Scientist: Which surface does this nanobody cover on its target, the antibiotic biosynthesis monooxygenase from Maritimibacter?

The target sequence is MYKFIITIDCVPGGREKILARAPVAQAATRAEAGCLQYDFFACTDKPERLVFVETWQDRAAHDFHMEQGHTKDFIAFHEQFHDRLVFETVQPATDQ

The starting nanobody is EVQLVESGGGLVQAGGSLRLSCVASGIDISNLWLAWYRQPPGNERDWVATIWLRYTYYADSVKGRFTVSRDNAKNTLYLQMNSLEPEDTATYYCWDKNNRIWGQGTLVTVSS

Folding the sequences together gives this model.
Amino acid sequence: MYKFIITIDCVPGGREKILARAPVAQAATRAEAGCLQYDFFACTDKPERLVFVETWQDRAAHDFHMEQGHTKDFIAFHEQFHDRLVFETVQPATDQ
Amino acid sequence: EVQLVESGGGLVQAGGSLRLSCVASGIDISNLWLAWYRQPPGNERDWVATIWLRYTYYADSVKGRFTVSRDNAKNTLYLQMNSLEPEDTATYYCWDKNNRIWGQGTLVTVSS
Repeated sequence: MYKFIITIDCVPGGREKILARAPVAQAATRAEAGCLQYDFFACTDKPERLVFVETWQDRAAHDFHMEQGHTKDFIAFHEQFHDRLVFETVQPATDQ
Repeated sequence: EVQLVESGGGLVQAGGSLRLSCVASGIDISNLWLAWYRQPPGNERDWVATIWLRYTYYADSVKGRFTVSRDNAKNTLYLQMNSLEPEDTATYYCWDKNNRIWGQGTLVTVSS
């Protein structure tokens, strides 16, 4: 399982424009066999902060996603709205 | 501190090629979300290309002509620019999106 969080602080108006395309991007991505989660979240009190939460069956499933035309098009679209971007991988909690 | 320093700009005739370098110091670029932007004279900064890990993305205006790459051992981001056109004339900047750090820019002038 490969899980990560991407936080984007957008330029003014950028979050709204990205979220307008979110339903199409989520539908295309969730149709990929290795996609377990592909969710967008808007921060309640930071109007330009957007969070992507993604879970993939494995790294190969994410690599396949990154090669898809719809993914490349969406990234090229939202690139123009970035002010800051942070990428973080996560692991499930364990009783170890 | 953390710095990004572009080099490799200059005057080139249309149809020519240039390779820009962006050398980072004070930070490891291997996992950063890095971009090239350009500012044509009298215009706003436009996105050119992005690299993250092994993934690359390009603005429509440069697809097939420009290639972004990274040498992690040299802590350096590159932009290979082929088939240059007068419309590519701009100051080119590298940008570290994780830390919101811009380089100083390197001027590219493409003569007709």

Colleague: It covers a helical stretch and a neighbouring strand. Numbering each chain sequentially, without an antibody scheme, the target offers nonpolar side chains at Met66, Ile75, Leu85 and Phe87 and acidic ones at Asp63, Glu79 and Asp83, with His82 in the loop before the strand. The structures, and every verdict on whether binding rises, falls or holds, are computed rather than measured.

Scientist: Is it correct that Tyr55→Lys, in CDR2, outperforms the starting design?

Colleague: No, it is predicted to do far worse. Tyr55 rests against the target's His62 and Met66 and hydrogen-bonds to Asp63. Lysine might seem to suit that acid, but the variant has no reliable placement, suggesting that a charge cannot replace the ring.

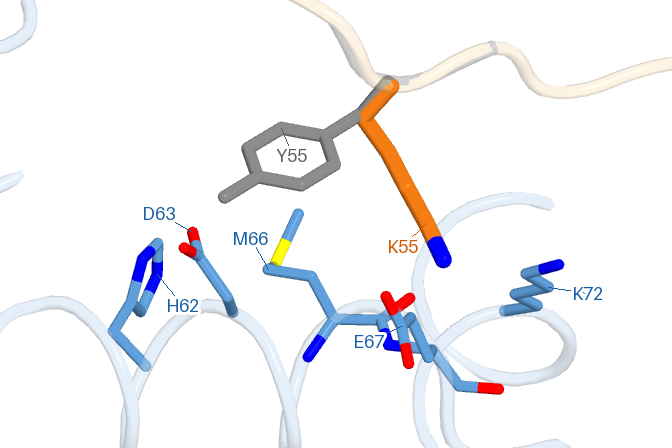
Tyr55→Lys laid onto the earlier pose, with the old side chain gray, the new one orange and target residues, including His62, Asp63 and Met66, blue. Here and below, any dashes link polar atoms that lie close in one sampled model; a bond that most other predictions lack is treated as absent in the text.

Scientist: In which direction does Trp52→Glu, also in CDR2, push binding?

Colleague: Steeply downward, in the prediction. Trp52 lies against the target's His62, Met66 and Phe87. With glutamate the binding arrangement is uncertain, plausibly because a small charged group suits this largely nonpolar patch poorly.

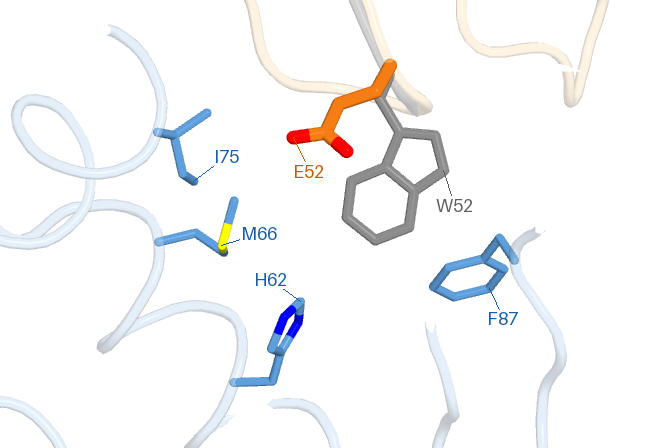
Trp52→Glu with the target's His62, Met66, Ile75 and Phe87.

Scientist: Assuming the CDR2 variant Tyr57→Glu were built, would it beat the starting design?

Colleague: Probably not; it is expected to fall far short. Tyr57 covers the target's Met66 and Ile75, neither of which can compensate for a buried charge. No dependable pose emerges, so that explanation is an inference.

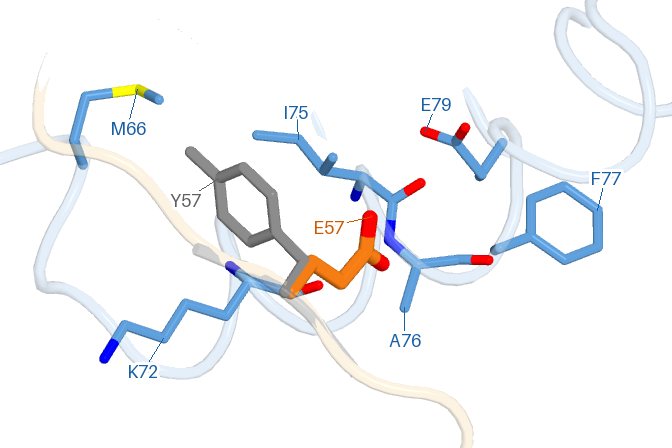
Tyr57→Glu laid onto the earlier pose, near the target's Met66, Lys72 and Ile75.

Scientist: My claim is that Lys97→Tyr, in CDR3, makes a better binder. Agree or disagree?

Colleague: Disagree; modelled binding is much worse. Lys97 forms a salt bridge with the target's Glu79, touches and hydrogen-bonds to His82, and pairs backbone to backbone with Leu85. Tyrosine removes the charge and adds bulk, and the complex cannot be modelled with confidence.

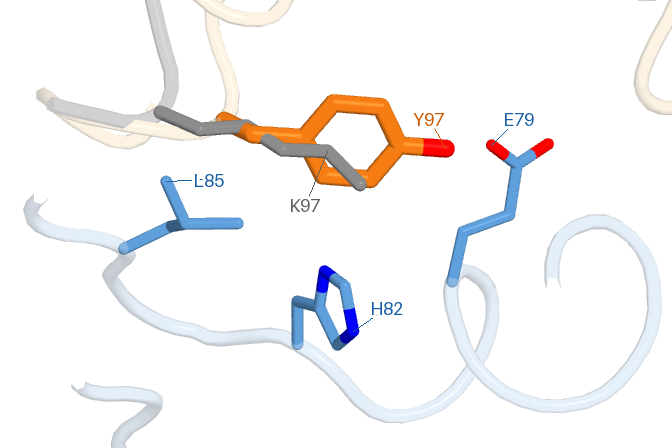
Lys97→Tyr with the target's Glu79, His82 and Leu85.

Scientist: With Ala35→Lys, in CDR1, does the binder become less sticky?

Colleague: Yes, far less, as predicted. Ala35 only grazes the target's Glu79. Lysine could in principle pair with that acid, but no trustworthy pose results. Perhaps there is no room for a long side chain here.

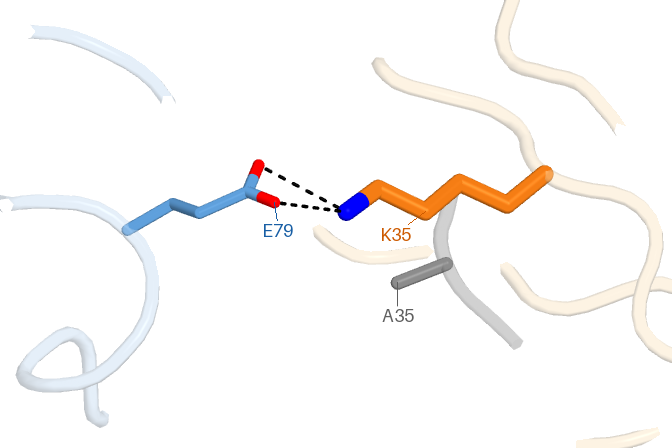
Ala35→Lys with the target's Glu79.

Scientist: Would it be correct to say that Lys97→Gly improves on the starting design?

Colleague: No, it is computed to underperform badly, with no settled pose. Glycine has no side chain to reach the target's Glu79 or His82, and it may loosen the backbone that pairs with Leu85. Since this fares poorly too, bulk alone seems unlikely to explain the tyrosine result.

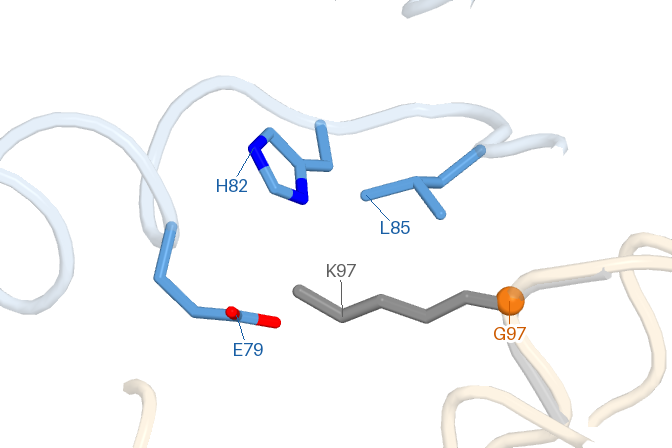
Lys97→Gly with the target's Glu79, His82 and Leu85.

Scientist: Which way does Tyr57→Phe move binding?

Colleague: Upward, by prediction, making this the best design so far. The ring keeps the target's Met66 and Ile75 and adds contact with Lys72, while the binder's Trp33 gains a hydrogen bond to Glu79. The tyrosine hydroxyl has no evident partner on the target, so removing it may let the ring settle better.

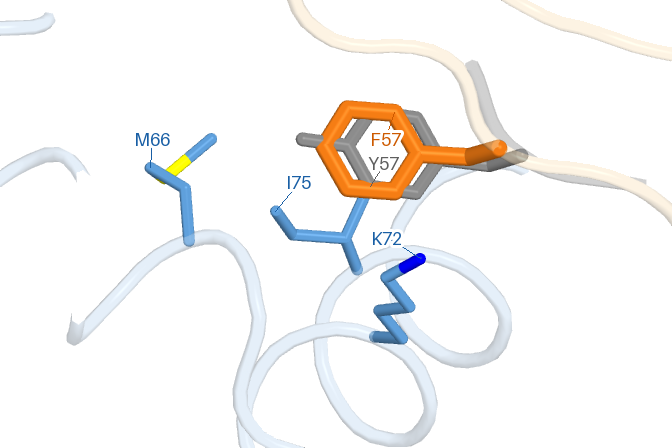
Tyr57→Phe with the target's Met66, Lys72 and Ile75.

Scientist: If Phe57→Trp were built on that design, would it come out ahead?

Colleague: Probably not; predicted binding falls, so phenylalanine stays. Tryptophan still meets the target's Met66 and Ile75 but loses Lys72. The binder's Trp52 also leaves Met66, and its Tyr55 stops packing against Asp63. The larger ring seems to disturb its CDR2 neighbours.

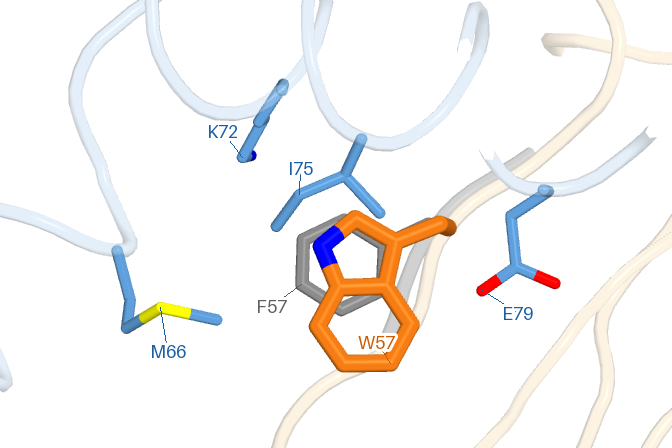
Phe57→Trp with the target's Met66, Lys72, Ile75 and Glu79.

Scientist: Suppose I claim that Trp33→Arg, in CDR1, binds better than the best design so far. Do you agree?

Colleague: I agree; the predicted gain is large, and Arg33 is carried forward alongside Phe57. Tryptophan touches the target's Ile75, His82 and Leu85 and hydrogen-bonds to Glu79. Arginine keeps Leu85 and forms a salt bridge with Glu79, so it probably suits this spot by offering both a nonpolar stem and a charged tip.

Elsewhere, the binder's Tyr37 and Trp95 gain hydrogen bonds to the target backbone at His82 and Asp83, respectively, and its Trp47 reaches Gln80. The binder's Trp52 and Tyr55 give up His62, so the grip appears to shift toward the loop and strand.

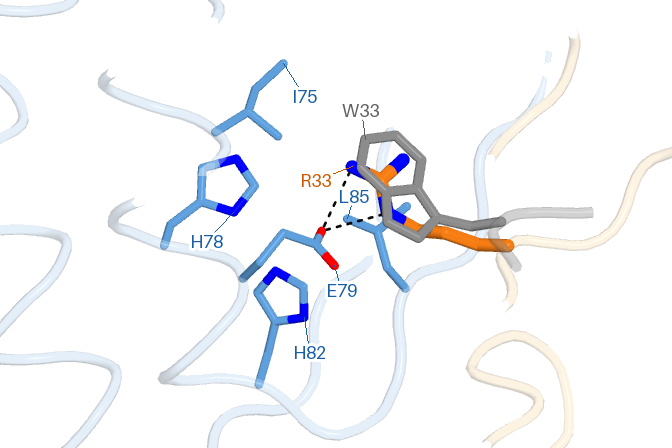
Trp33→Arg with the target's Ile75, Glu79, His82 and Leu85.

Scientist: Does Arg100→Glu, in CDR3, make the binder less sticky?

Colleague: Yes, the computed loss is large. Arg100 lies along the target's Asp83 and Arg84, forming a salt bridge with Asp83. Glutamate keeps only the Arg84 contact, and the binder's Trp95, Lys97 and Asn98 each lose a hydrogen bond. Matching Asp83 apparently matters more than complementing Arg84.

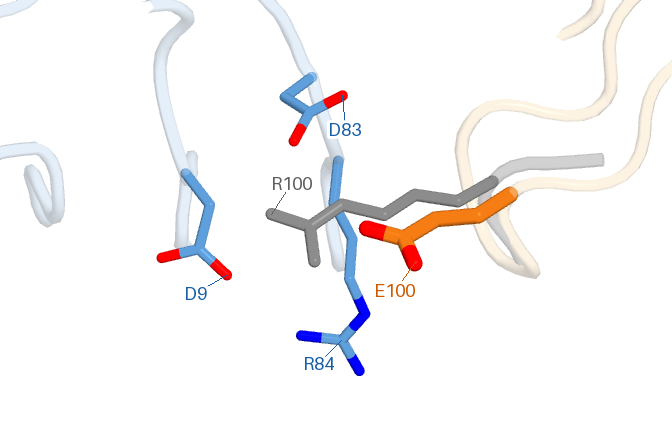
Arg100→Glu with the target's Asp9, Asp83 and Arg84.

Scientist: Is it correct that Lys97→Asn outperforms the best design so far?

Colleague: No, it is predicted to be much weaker. In this design, Lys97 also hydrogen-bonds to the target backbone at Glu79 and His82. Asparagine contacts only Leu85, and the binder's Tyr37 and Trp95 lose their bonds to the target backbone. A short, neutral side chain seems unable to hold this network together.

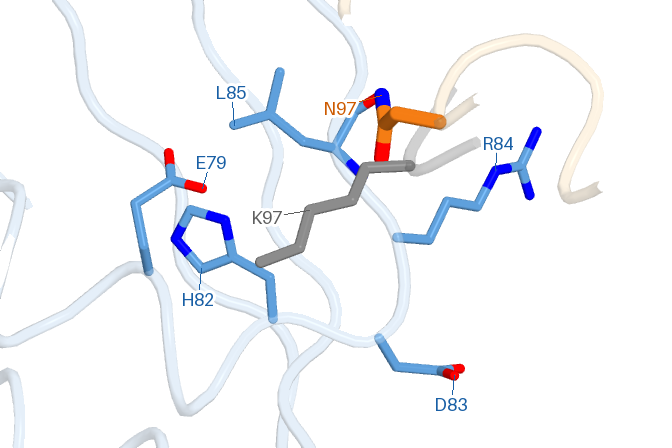
Lys97→Asn with the target's Glu79, His82 and Leu85.

Scientist: In which direction does Phe57→Leu push binding?

Colleague: Sharply downward, as modelled. With Arg33 present, Phe57 rests on the target's Ile75 alone, and leucine does too. The binder's Tyr55 regains His62, but its Tyr37 loses the bond to His82 and its Trp47 leaves Gln80. The flat ring may help position the binder in a way leucine cannot.

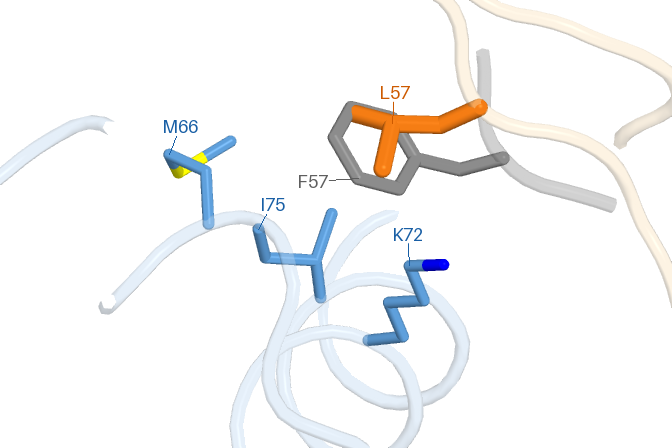
Phe57→Leu with the target's Met66, Lys72 and Ile75.

Scientist: Assuming Arg100→Lys were built, would it beat the best design so far?

Colleague: Probably not; they are expected to be about even, and arginine stays. Lysine preserves the salt bridge to the target's Asp83 and the packing along Asp83 and Arg84. Together with the glutamate result, this suggests that either long, positive side chain serves.

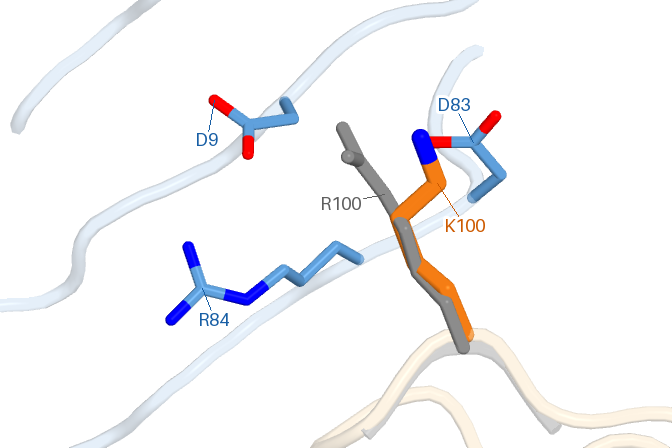
Arg100→Lys with the target's Asp9, Asp83 and Arg84.

Scientist: I propose that Tyr55→Pro is a better binder. Agree or disagree?

Colleague: Disagree; its predicted binding is far worse. Proline touches the target's Met66, as tyrosine does, yet the binder's Tyr37 loses His82 and its Trp47 loses Gln80. The local contact doesn't explain the drop, though proline may distort CDR2 as well as removing the aromatic ring.

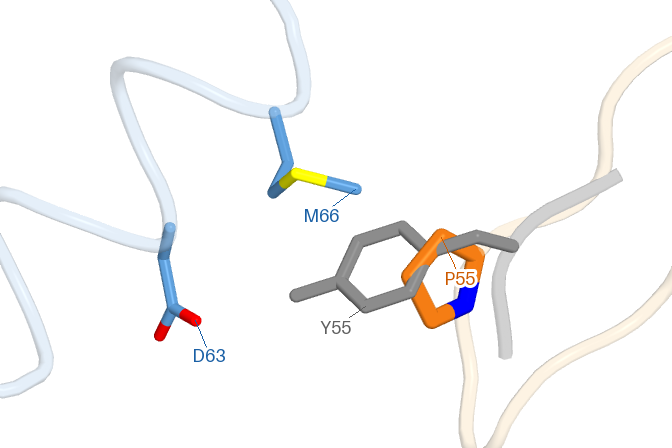
Tyr55→Pro with the target's Asp63 and Met66.

Scientist: With Phe57→Val, does the binder lose stickiness?

Colleague: Yes, it is predicted to. Valine keeps the target's Ile75 and adds Ala76, while the binder's Trp52 trades Phe87 for Ile75. The smaller side chain may let that neighbour slide out of place. The contacts don't clearly explain why valine costs less than leucine.

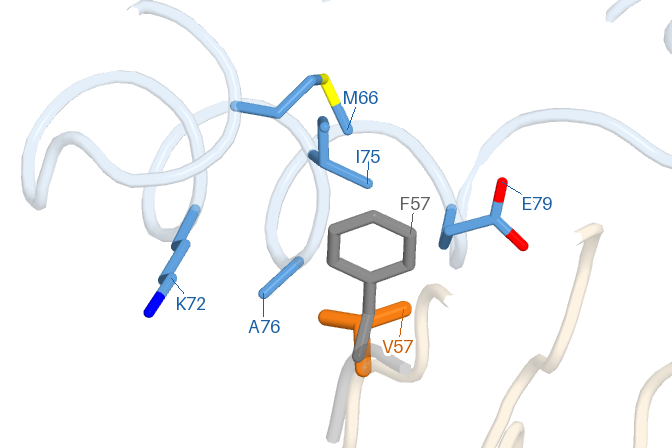
Phe57→Val with the target's Met66, Ile75 and Ala76.

Scientist: Is it correct that Tyr58→His, in CDR2, outdoes the best design so far?

Colleague: No, they are on par in the prediction, so tyrosine remains. Either side chain merely brushes the target's Ala76, which probably leaves little to gain or lose.

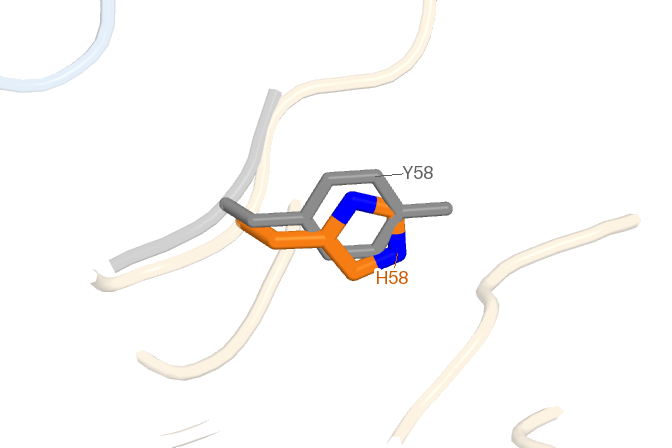
Tyr58→His, with no target residue near enough to be drawn.

Scientist: Which way does Arg33→Gln send binding?

Colleague: A long way down, by computation. Glutamine keeps the target's Leu85 but cannot form the salt bridge with Glu79. The contacts gained by the binder's Tyr37, Trp47 and Trp95 on introducing arginine disappear too. That supports the idea that the charge, beyond mere polarity, holds this arrangement.

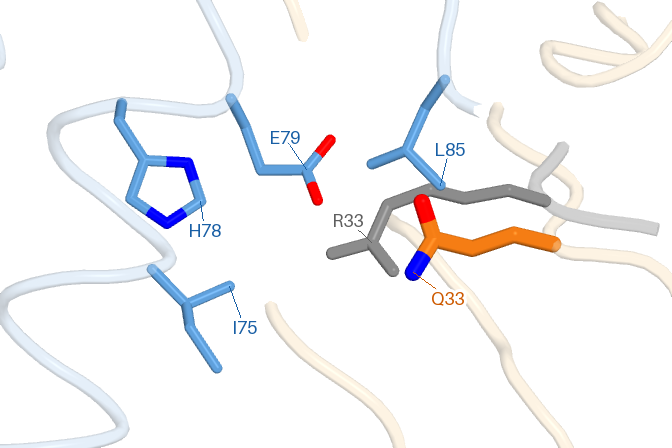
Arg33→Gln with the target's Ile75, His78, Glu79 and Leu85.

Scientist: If Lys97→Arg were built, would it beat the best design so far?

Colleague: Probably not; it is expected to fall well short. Arginine retains the salt bridge to the target's Glu79, the hydrogen bond to His82 and the pairing with Leu85. However, it loses lysine's bonds to the backbone of Glu79 and His82, and the binder's Tyr37 and Trp95 lose their backbone partners too. Lysine's compact tip seems to fit where arginine's broad one does not.

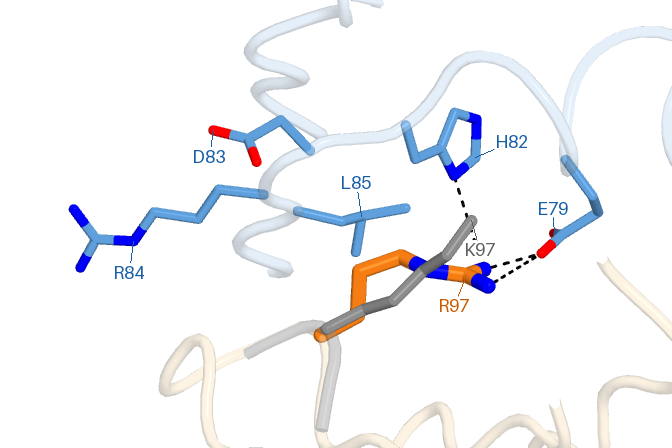
Lys97→Arg with the target's Glu79, His82, Arg84 and Leu85.

Scientist: Which design is best overall?

Colleague: The one carrying Tyr57→Phe and Trp33→Arg. It is predicted to bind far better than the start, with a confidently modelled interface.

Its sequence is EVQLVESGGGLVQAGGSLRLSCVASGIDISNLRLAWYRQPPGNERDWVATIWLRYTFYADSVKGRFTVSRDNAKNTLYLQMNSLEPEDTATYYCWDKNNRIWGQGTLVTVSS

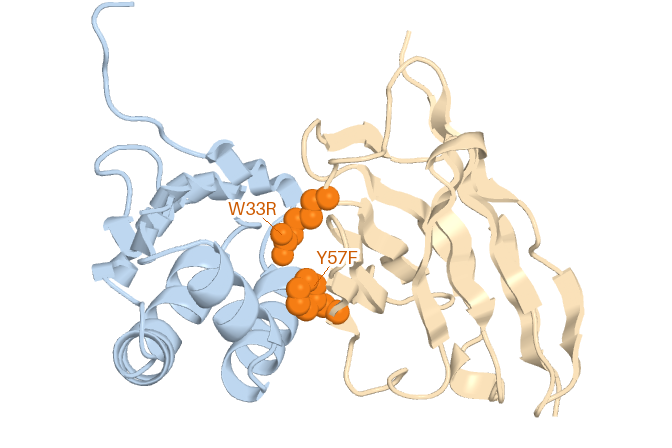
The whole final complex, with the target pale blue, the binder pale orange and the side chains that differ from the start as orange spheres.

Scientist: What does this target want from a binder?

Colleague: The predictions favor positive charges placed precisely against its acids. The binder's Arg33 and Lys97 both engage the target's Glu79, and position 97 appears to need lysine specifically. At binder position 100, arginine or lysine serves the target's Asp83. Hydrogen bonds from the binder's Tyr37, Trp95, Lys97 and Asn98 to the target's loop and strand accompany these salt bridges, and several large losses disrupt them.

In CDR2, the predictions favor aromatic rings: Trp52 on the target's Phe87, Tyr55 on Met66 and Phe57 on Ile75, where phenylalanine beats both larger and smaller alternatives. Binder position 58 tolerates histidine. The changes to avoid are charges in place of those three rings, proline at 55, lysine in place of the small Ala35, an acid at 100, and loss of the positive charge at 33 or 97.